User: The target is an alpha/beta hydrolase family protein from Actinomycetes: MTTLFVHGADGYEDDQSMVAVLRGRDRVRMPAMPTDMRHAAWAMVVADHLVDDVTAVVGHSFGGSTLLRMAAEGMLGGRRVIALAAPDWGPDGWDVADYALPERVPDDVGARVALHHCLDDTEVPPEHLDLLASRLPGAAVTRHPSGGHQLEGPAIEAVADTLR

The starting binder is a nanobody, numbered sequentially: QVQLVESGGGLVQAGGSLRLSCAASGFPFSLNRMYWYRQAPGKEREWVAAISRYGRSTEYADSVKGRFTISRDNAKNTVYLQMNSLKPEDTAVYYCYVQFIDEYWGQGTQVTVSA

Model: Every structure I describe, and every gain, loss or neutral effect, is computed rather than measured.

User: Rate the binder mutations proline 28 to leucine and leucine 31 to tyrosine, together, as positive, negative or null for affinity.

Model: Negative, the prediction says. In the starting design, both CDR1 residues rest against the target's Trp94, whereas the variant has no reliable bound position. Larger side chains may crowd that ring, though neither mutation can be blamed individually.

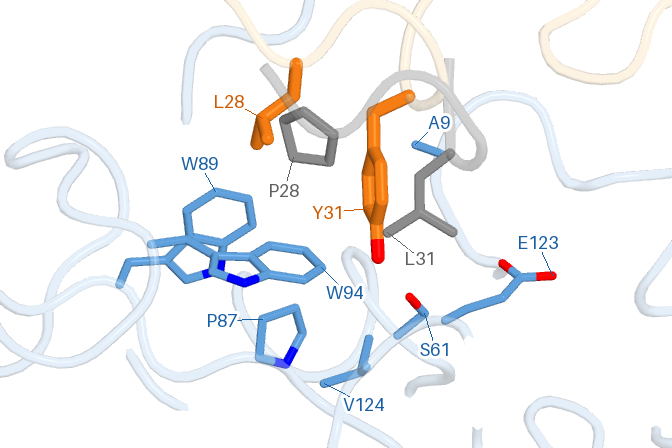
Proline 28 to leucine and leucine 31 to tyrosine, with old side chains gray, new ones orange, and target residues, including Trp89, Trp94 and Glu123, blue. Only one of the repeated predictions is pictured each time, with dashes for its possible hydrogen bonds; the text counts only contacts that most of the models share.

User: My colleague thinks arginine 33 to tyrosine binds more poorly than the running best. Is that true?

Model: Yes, predicted binding is poorer. The binder's Arg33 lies against the target's Asp10 and forms a salt bridge with it. Tyrosine has no positive charge to offer that carboxylate, which may be why this design cannot be placed with confidence.

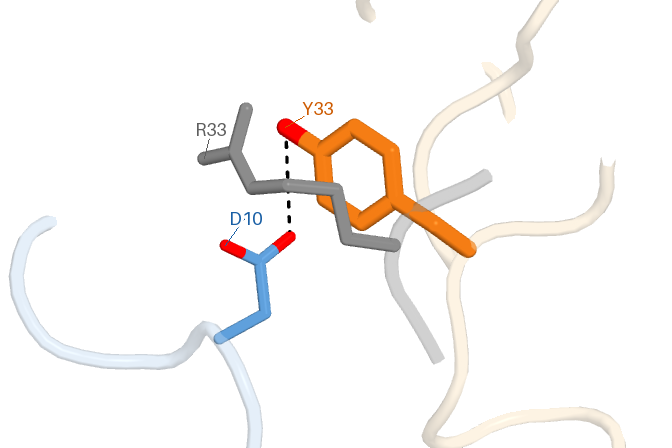
Arginine 33 to tyrosine, beside target Asp10.

User: Does the tyrosine 35 to serine variant hold on to the target more tightly?

Model: Seemingly not; its modelled grip stays similar. Neither side chain touches the target consistently. The binder's Leu31 picks up a contact with target Glu123 without evident benefit, so the starting design remains the running best.

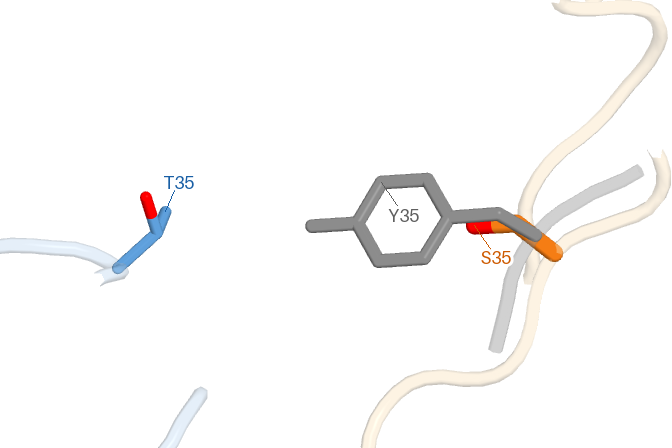
Tyrosine 35 to serine, with target Thr35.

User: Is binding enhanced by arginine 53 to leucine?

Model: No, it is predicted to be greatly diminished. Arg53, in CDR2, hydrogen-bonds to the backbone of target Ala9, makes a backbone hydrogen bond with Asp10, and forms salt bridges with Asp14 and Asp15. With leucine, no convincing complex emerges. A purely hydrocarbon side chain probably suits this polar, acidic site badly.

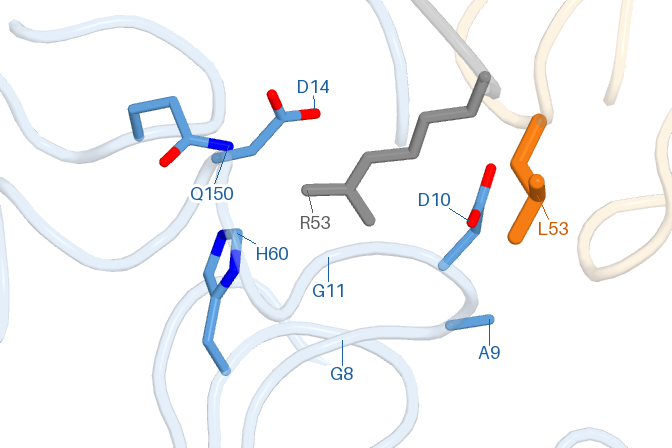
Arginine 53 to leucine, among target residues including Ala9, Asp10 and Asp14.

User: With arginine 56 to asparagine and isoleucine 101 to methionine, is the binder a weaker or stronger partner?

Model: Weaker, it appears from the prediction. The binder's Arg56 pairs with target Asp14, while Ile101, in CDR3, sits against target Val96 and Tyr99. The variant's placement is uncertain. Losing the charge could hurt, as could exchanging a branched side chain for a longer, flexible one.

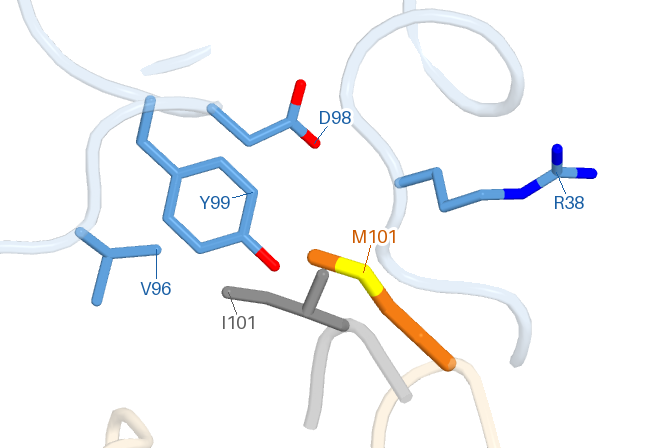
Isoleucine 101 to methionine, near target Val96, Asp98 and Tyr99.

User: Is arginine 56 to asparagine with glutamine 99 to leucine predicted to strengthen or weaken binding?

Model: Predicted to weaken it. The binder again gives up the charge facing target Asp14, and also loses polar Gln99, which grazes target Thr35, Asp36 and Met37. No dependable arrangement results. The shared mutation makes losing Arg56 a suspect in both designs, but neither isolates it.

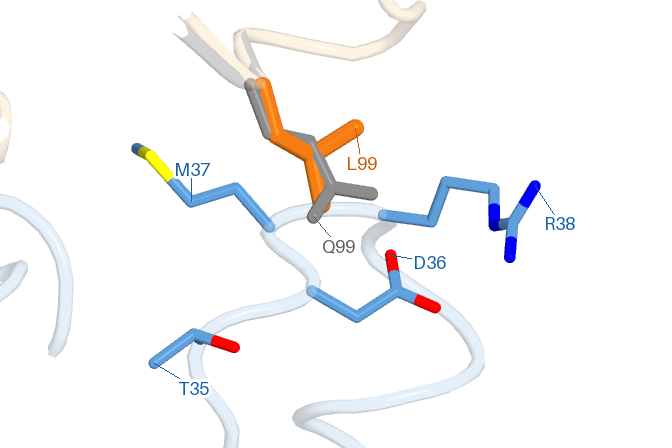
Glutamine 99 to leucine, near target Thr35, Asp36 and Met37.

User: Rate serine 52 to asparagine as positive, negative or null for affinity.

Model: Negative, most likely, as modelled. The binder's Ser52 only brushes target Asp10, and the variant's contacts cannot be trusted. Space beside that aspartate may be tight, but so faint a contact explains little.

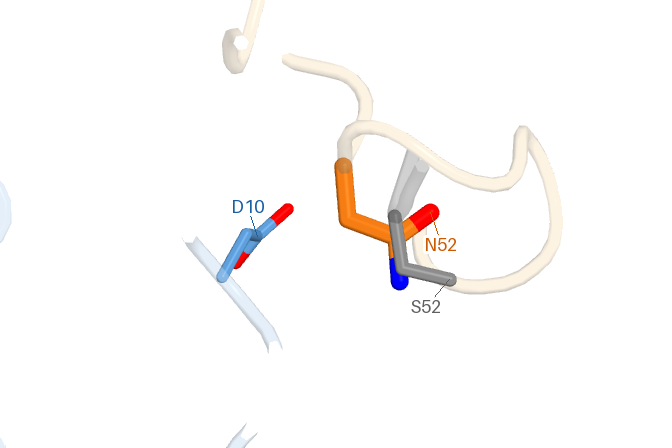
Serine 52 to asparagine, beside target Asp10.

User: My colleague expects serine 57 to arginine to bind more poorly than the running best. What is your view?

Model: It is predicted to bind more strongly. Ser57, in CDR2, makes no lasting contact, whereas arginine reaches along target Glu13 and forms a salt bridge with Asp14. The binder's Tyr54 also gains contact with target Glu123 and a hydrogen bond to Gln150. A long, positive side chain seems to suit this acidic loop, and this design becomes the running best.

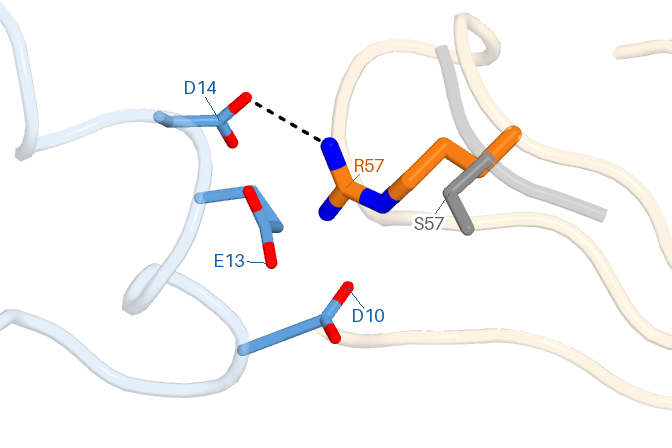
Serine 57 to arginine, with target Asp10, Glu13 and Asp14.

User: Does the arginine 57 to asparagine variant hold on more tightly?

Model: Seemingly not; its computed grip loosens. The packing against target Glu13 and the salt bridge to Asp14 both disappear. Like serine, asparagine is short and neutral and makes no persistent contact, suggesting that polarity alone is insufficient here.

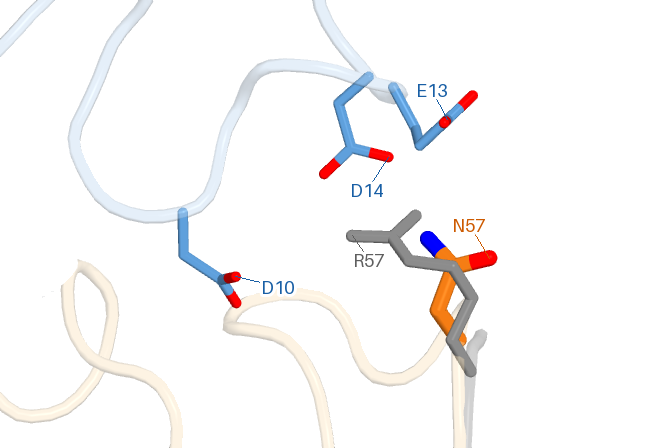
Arginine 57 to asparagine, with target Asp10, Glu13 and Asp14.

User: Is binding enhanced by leucine 31 to valine?

Model: No, it is diminished in the prediction. The binder's Leu31 nestles against target Trp94, while valine merely skims Ala9, Ser61, Trp94 and His149. Valine is also hydrophobic but is one carbon shorter, so it probably lacks the reach to pack properly.

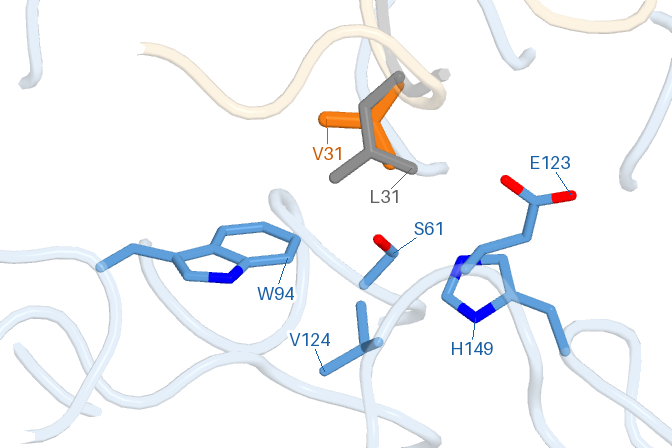
Leucine 31 to valine, among target residues including Ser61, Trp94 and His149.

User: Is the proline 28 to tyrosine variant a weaker or stronger partner?

Model: Weaker, as modelled. In the running best, Pro28 lies against target Trp89 and Trp94; with tyrosine, the binder finds no clear position. Proline's compact ring may fit those aromatic surfaces while also holding CDR1 in shape.

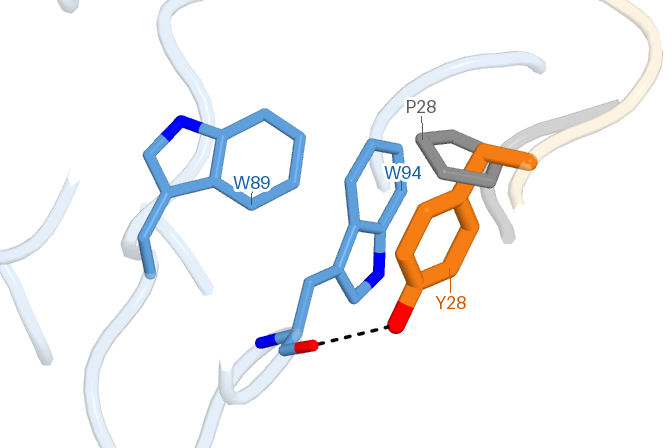
Proline 28 to tyrosine, beside target Trp89 and Trp94.

User: Is arginine 53 to lysine with isoleucine 101 to valine predicted to strengthen or weaken binding?

Model: Predicted to strengthen it, so both mutations enter the running best. The binder's Lys53 keeps the hydrogen bonds to target Ala9 and Asp10 and now packs against Asp10, but lacks the salt bridges to Asp14 and Asp15. Binder Val101 retains target Tyr99 and loses Val96, while binder Tyr54 loses target Glu123. These contacts do not readily explain the gain, and neither mutation can take the credit alone.

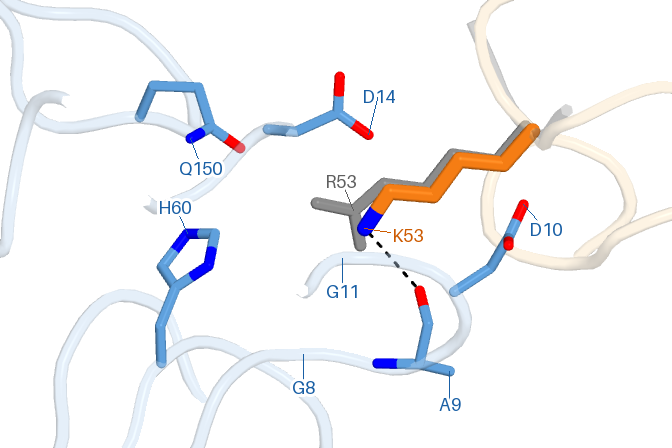
Arginine 53 to lysine, among target residues including Ala9, Asp10 and Asp14.

User: On this running best, rate arginine 33 to tyrosine as positive, negative or null.

Model: Strongly negative for predicted affinity. The binder's Arg33 still supplies packing and a salt bridge at target Asp10, and tyrosine again leaves the complex poorly defined. A loss in both backgrounds suggests that this charge pair matters.

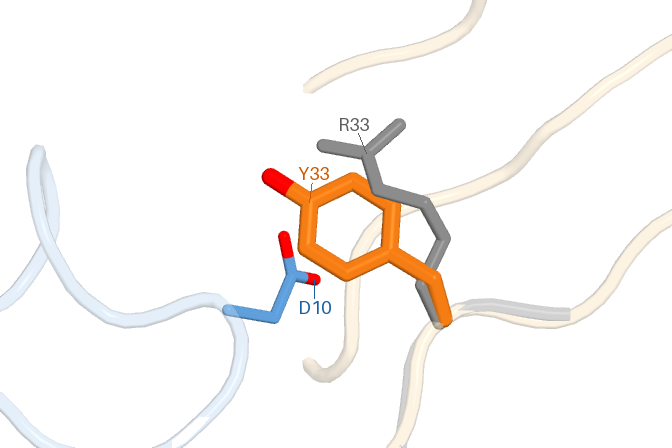
Arginine 33 to tyrosine, overlaid on the earlier design's pose beside target Asp10.

User: Is it true, as my colleague thinks, that arginine 57 to histidine binds more poorly than the running best?

Model: Yes, far more poorly, according to the prediction. Histidine only grazes target Glu13 and makes no salt bridge with Asp14. Binder Tyr54 also loses its hydrogen bond to target Gln150, although binder Val101 gains contact with target Val96. Histidine is shorter than arginine and mostly uncharged, which again points to reach and charge.

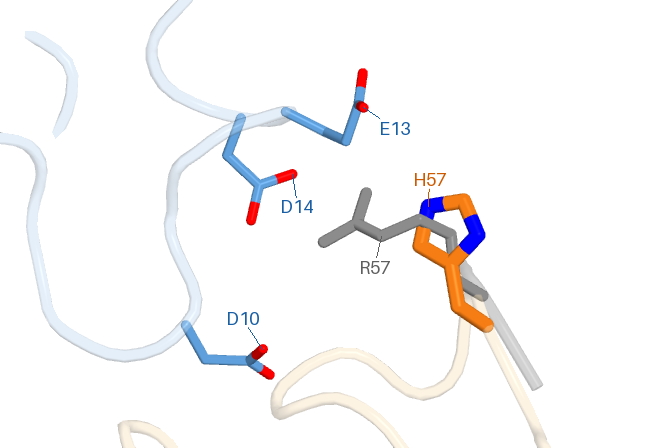
Arginine 57 to histidine, with target Asp10, Glu13 and Asp14.

User: Does the tyrosine 54 to arginine variant hold on more tightly?

Model: Seemingly not; its predicted grip loosens sharply. The binder's Tyr54 rests against target Asp14 and hydrogen-bonds to Gln150. Arginine keeps that bond, packs against Gln150 and adds a salt bridge with target Glu123, but leaves Asp14. The contacts alone do not account for so large a drop. Perhaps the aromatic ring supports CDR2, or another positive charge repels the binder's nearby Lys53, Arg56 and Arg57.

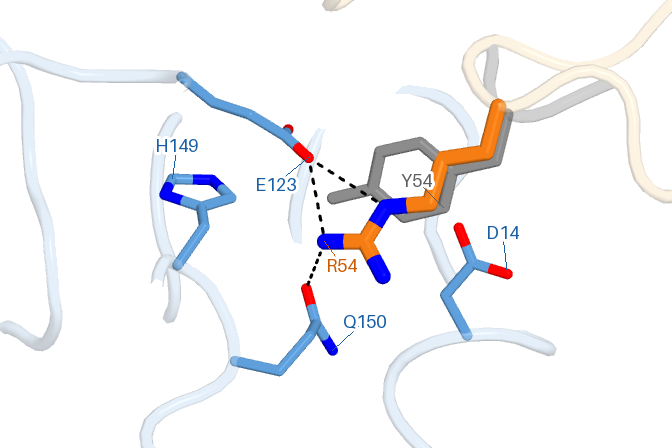
Tyrosine 54 to arginine, with target Asp14, Glu123, His149 and Gln150.

User: Is binding enhanced by proline 28 to valine together with serine 52 to methionine?

Model: No, computed binding is greatly diminished. In the running best, Pro28 meets target Trp89 and Trp94, and binder Ser52 lightly touches target Asp10. The variant has no trustworthy placement. Losing proline's ring or adding bulk at position 52 could each contribute, in keeping with the single mutations at those sites.

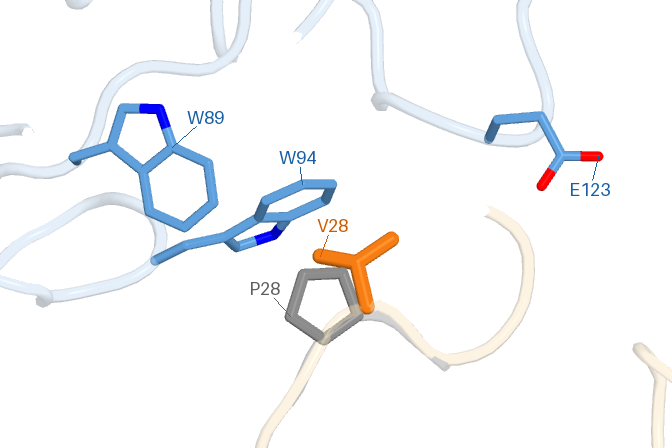
Proline 28 to valine, overlaid on the earlier design's pose near target Trp89, Trp94 and Glu123.

User: Is the valine 101 to threonine variant a weaker or stronger partner?

Model: Stronger, the prediction indicates, and it becomes the running best. Both side chains lean on target Tyr99, so the contacts do not reveal why. Threonine keeps valine's branched shape while replacing a methyl with a hydroxyl, which might suit a spot partly exposed to water.

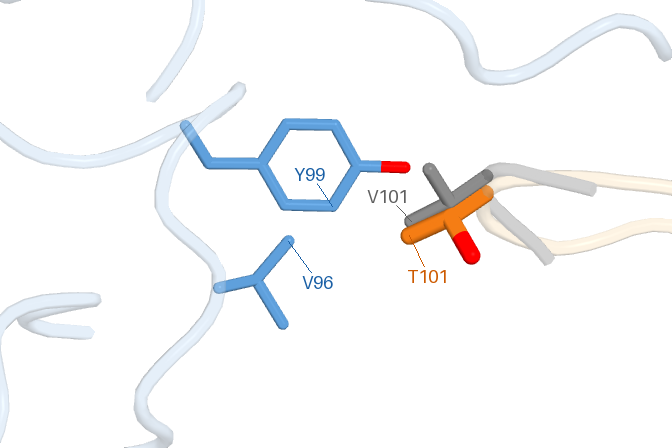
Valine 101 to threonine, beside target Val96 and Tyr99.

User: Is asparagine 32 to leucine predicted to strengthen or weaken binding?

Model: Predicted to strengthen it, and the mutation is kept. Asn32, in CDR1, scarcely reaches target Met37, whereas leucine packs against it. Matching methionine with a nonpolar neighbor plausibly outweighs the contact lost between binder Pro28 and target Trp89.

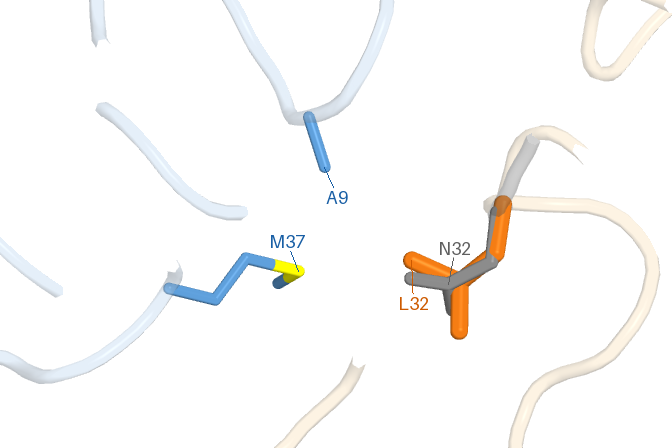
Asparagine 32 to leucine, with target Ala9 and Met37.

User: Which design is best overall?

Model: That last one, which has a confidently modelled interface and is predicted to bind far better than the start. Its net mutations are asparagine 32 to leucine, arginine 53 to lysine, serine 57 to arginine and isoleucine 101 to threonine.

Its sequence is: QVQLVESGGGLVQAGGSLRLSCAASGFPFSLLRMYWYRQAPGKEREWVAAISKYGRRTEYADSVKGRFTISRDNAKNTVYLQMNSLKPEDTAVYYCYVQFTDEYWGQGTQVTVSA

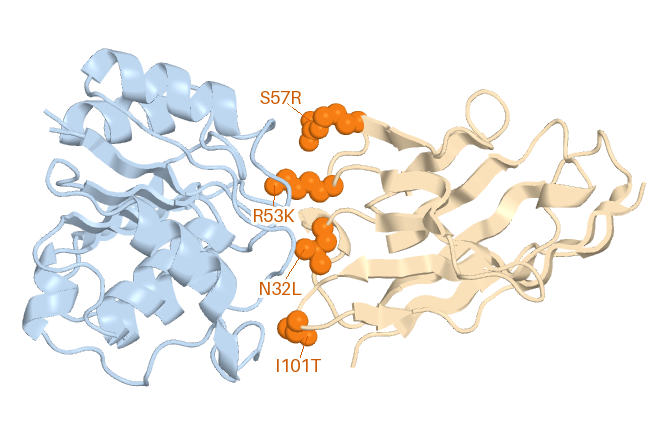
The whole final complex, with the target pale blue, the binder pale orange, and side chains that differ from the start as orange spheres.

User: What does this target want from a binder?

Model: The predictions favor long, positive side chains facing the target's acidic loop: binder Arg33 at Asp10, Lys53 at Ala9 and Asp10, and Arg57 at Glu13 and Asp14. Binder Arg56 also pairs with target Asp14, though its value is inferred only from double mutations.

They also favor well-fitted nonpolar packing, with binder Pro28 and Leu31 on target Trp94, and binder Leu32 on target Met37. Tyrosine is preferred at binder position 54, between target Asp14 and Gln150, and small, branched threonine at 101, beside target Val96 and Tyr99. Binder Ser30 hydrogen-bonds to target Glu123, and binder Phe100 lies against target Met37, Trp89 and Tyr99, but no mutation tests either.

On the binder, the predictions argue against neutral replacements at 33, 53 and 57, replacing Pro28, shortening Leu31 or enlarging Ser52. They also disfavor arginine at 54 despite its new salt bridge, so even on this acidic surface, the value of a positive charge appears to depend on where it sits.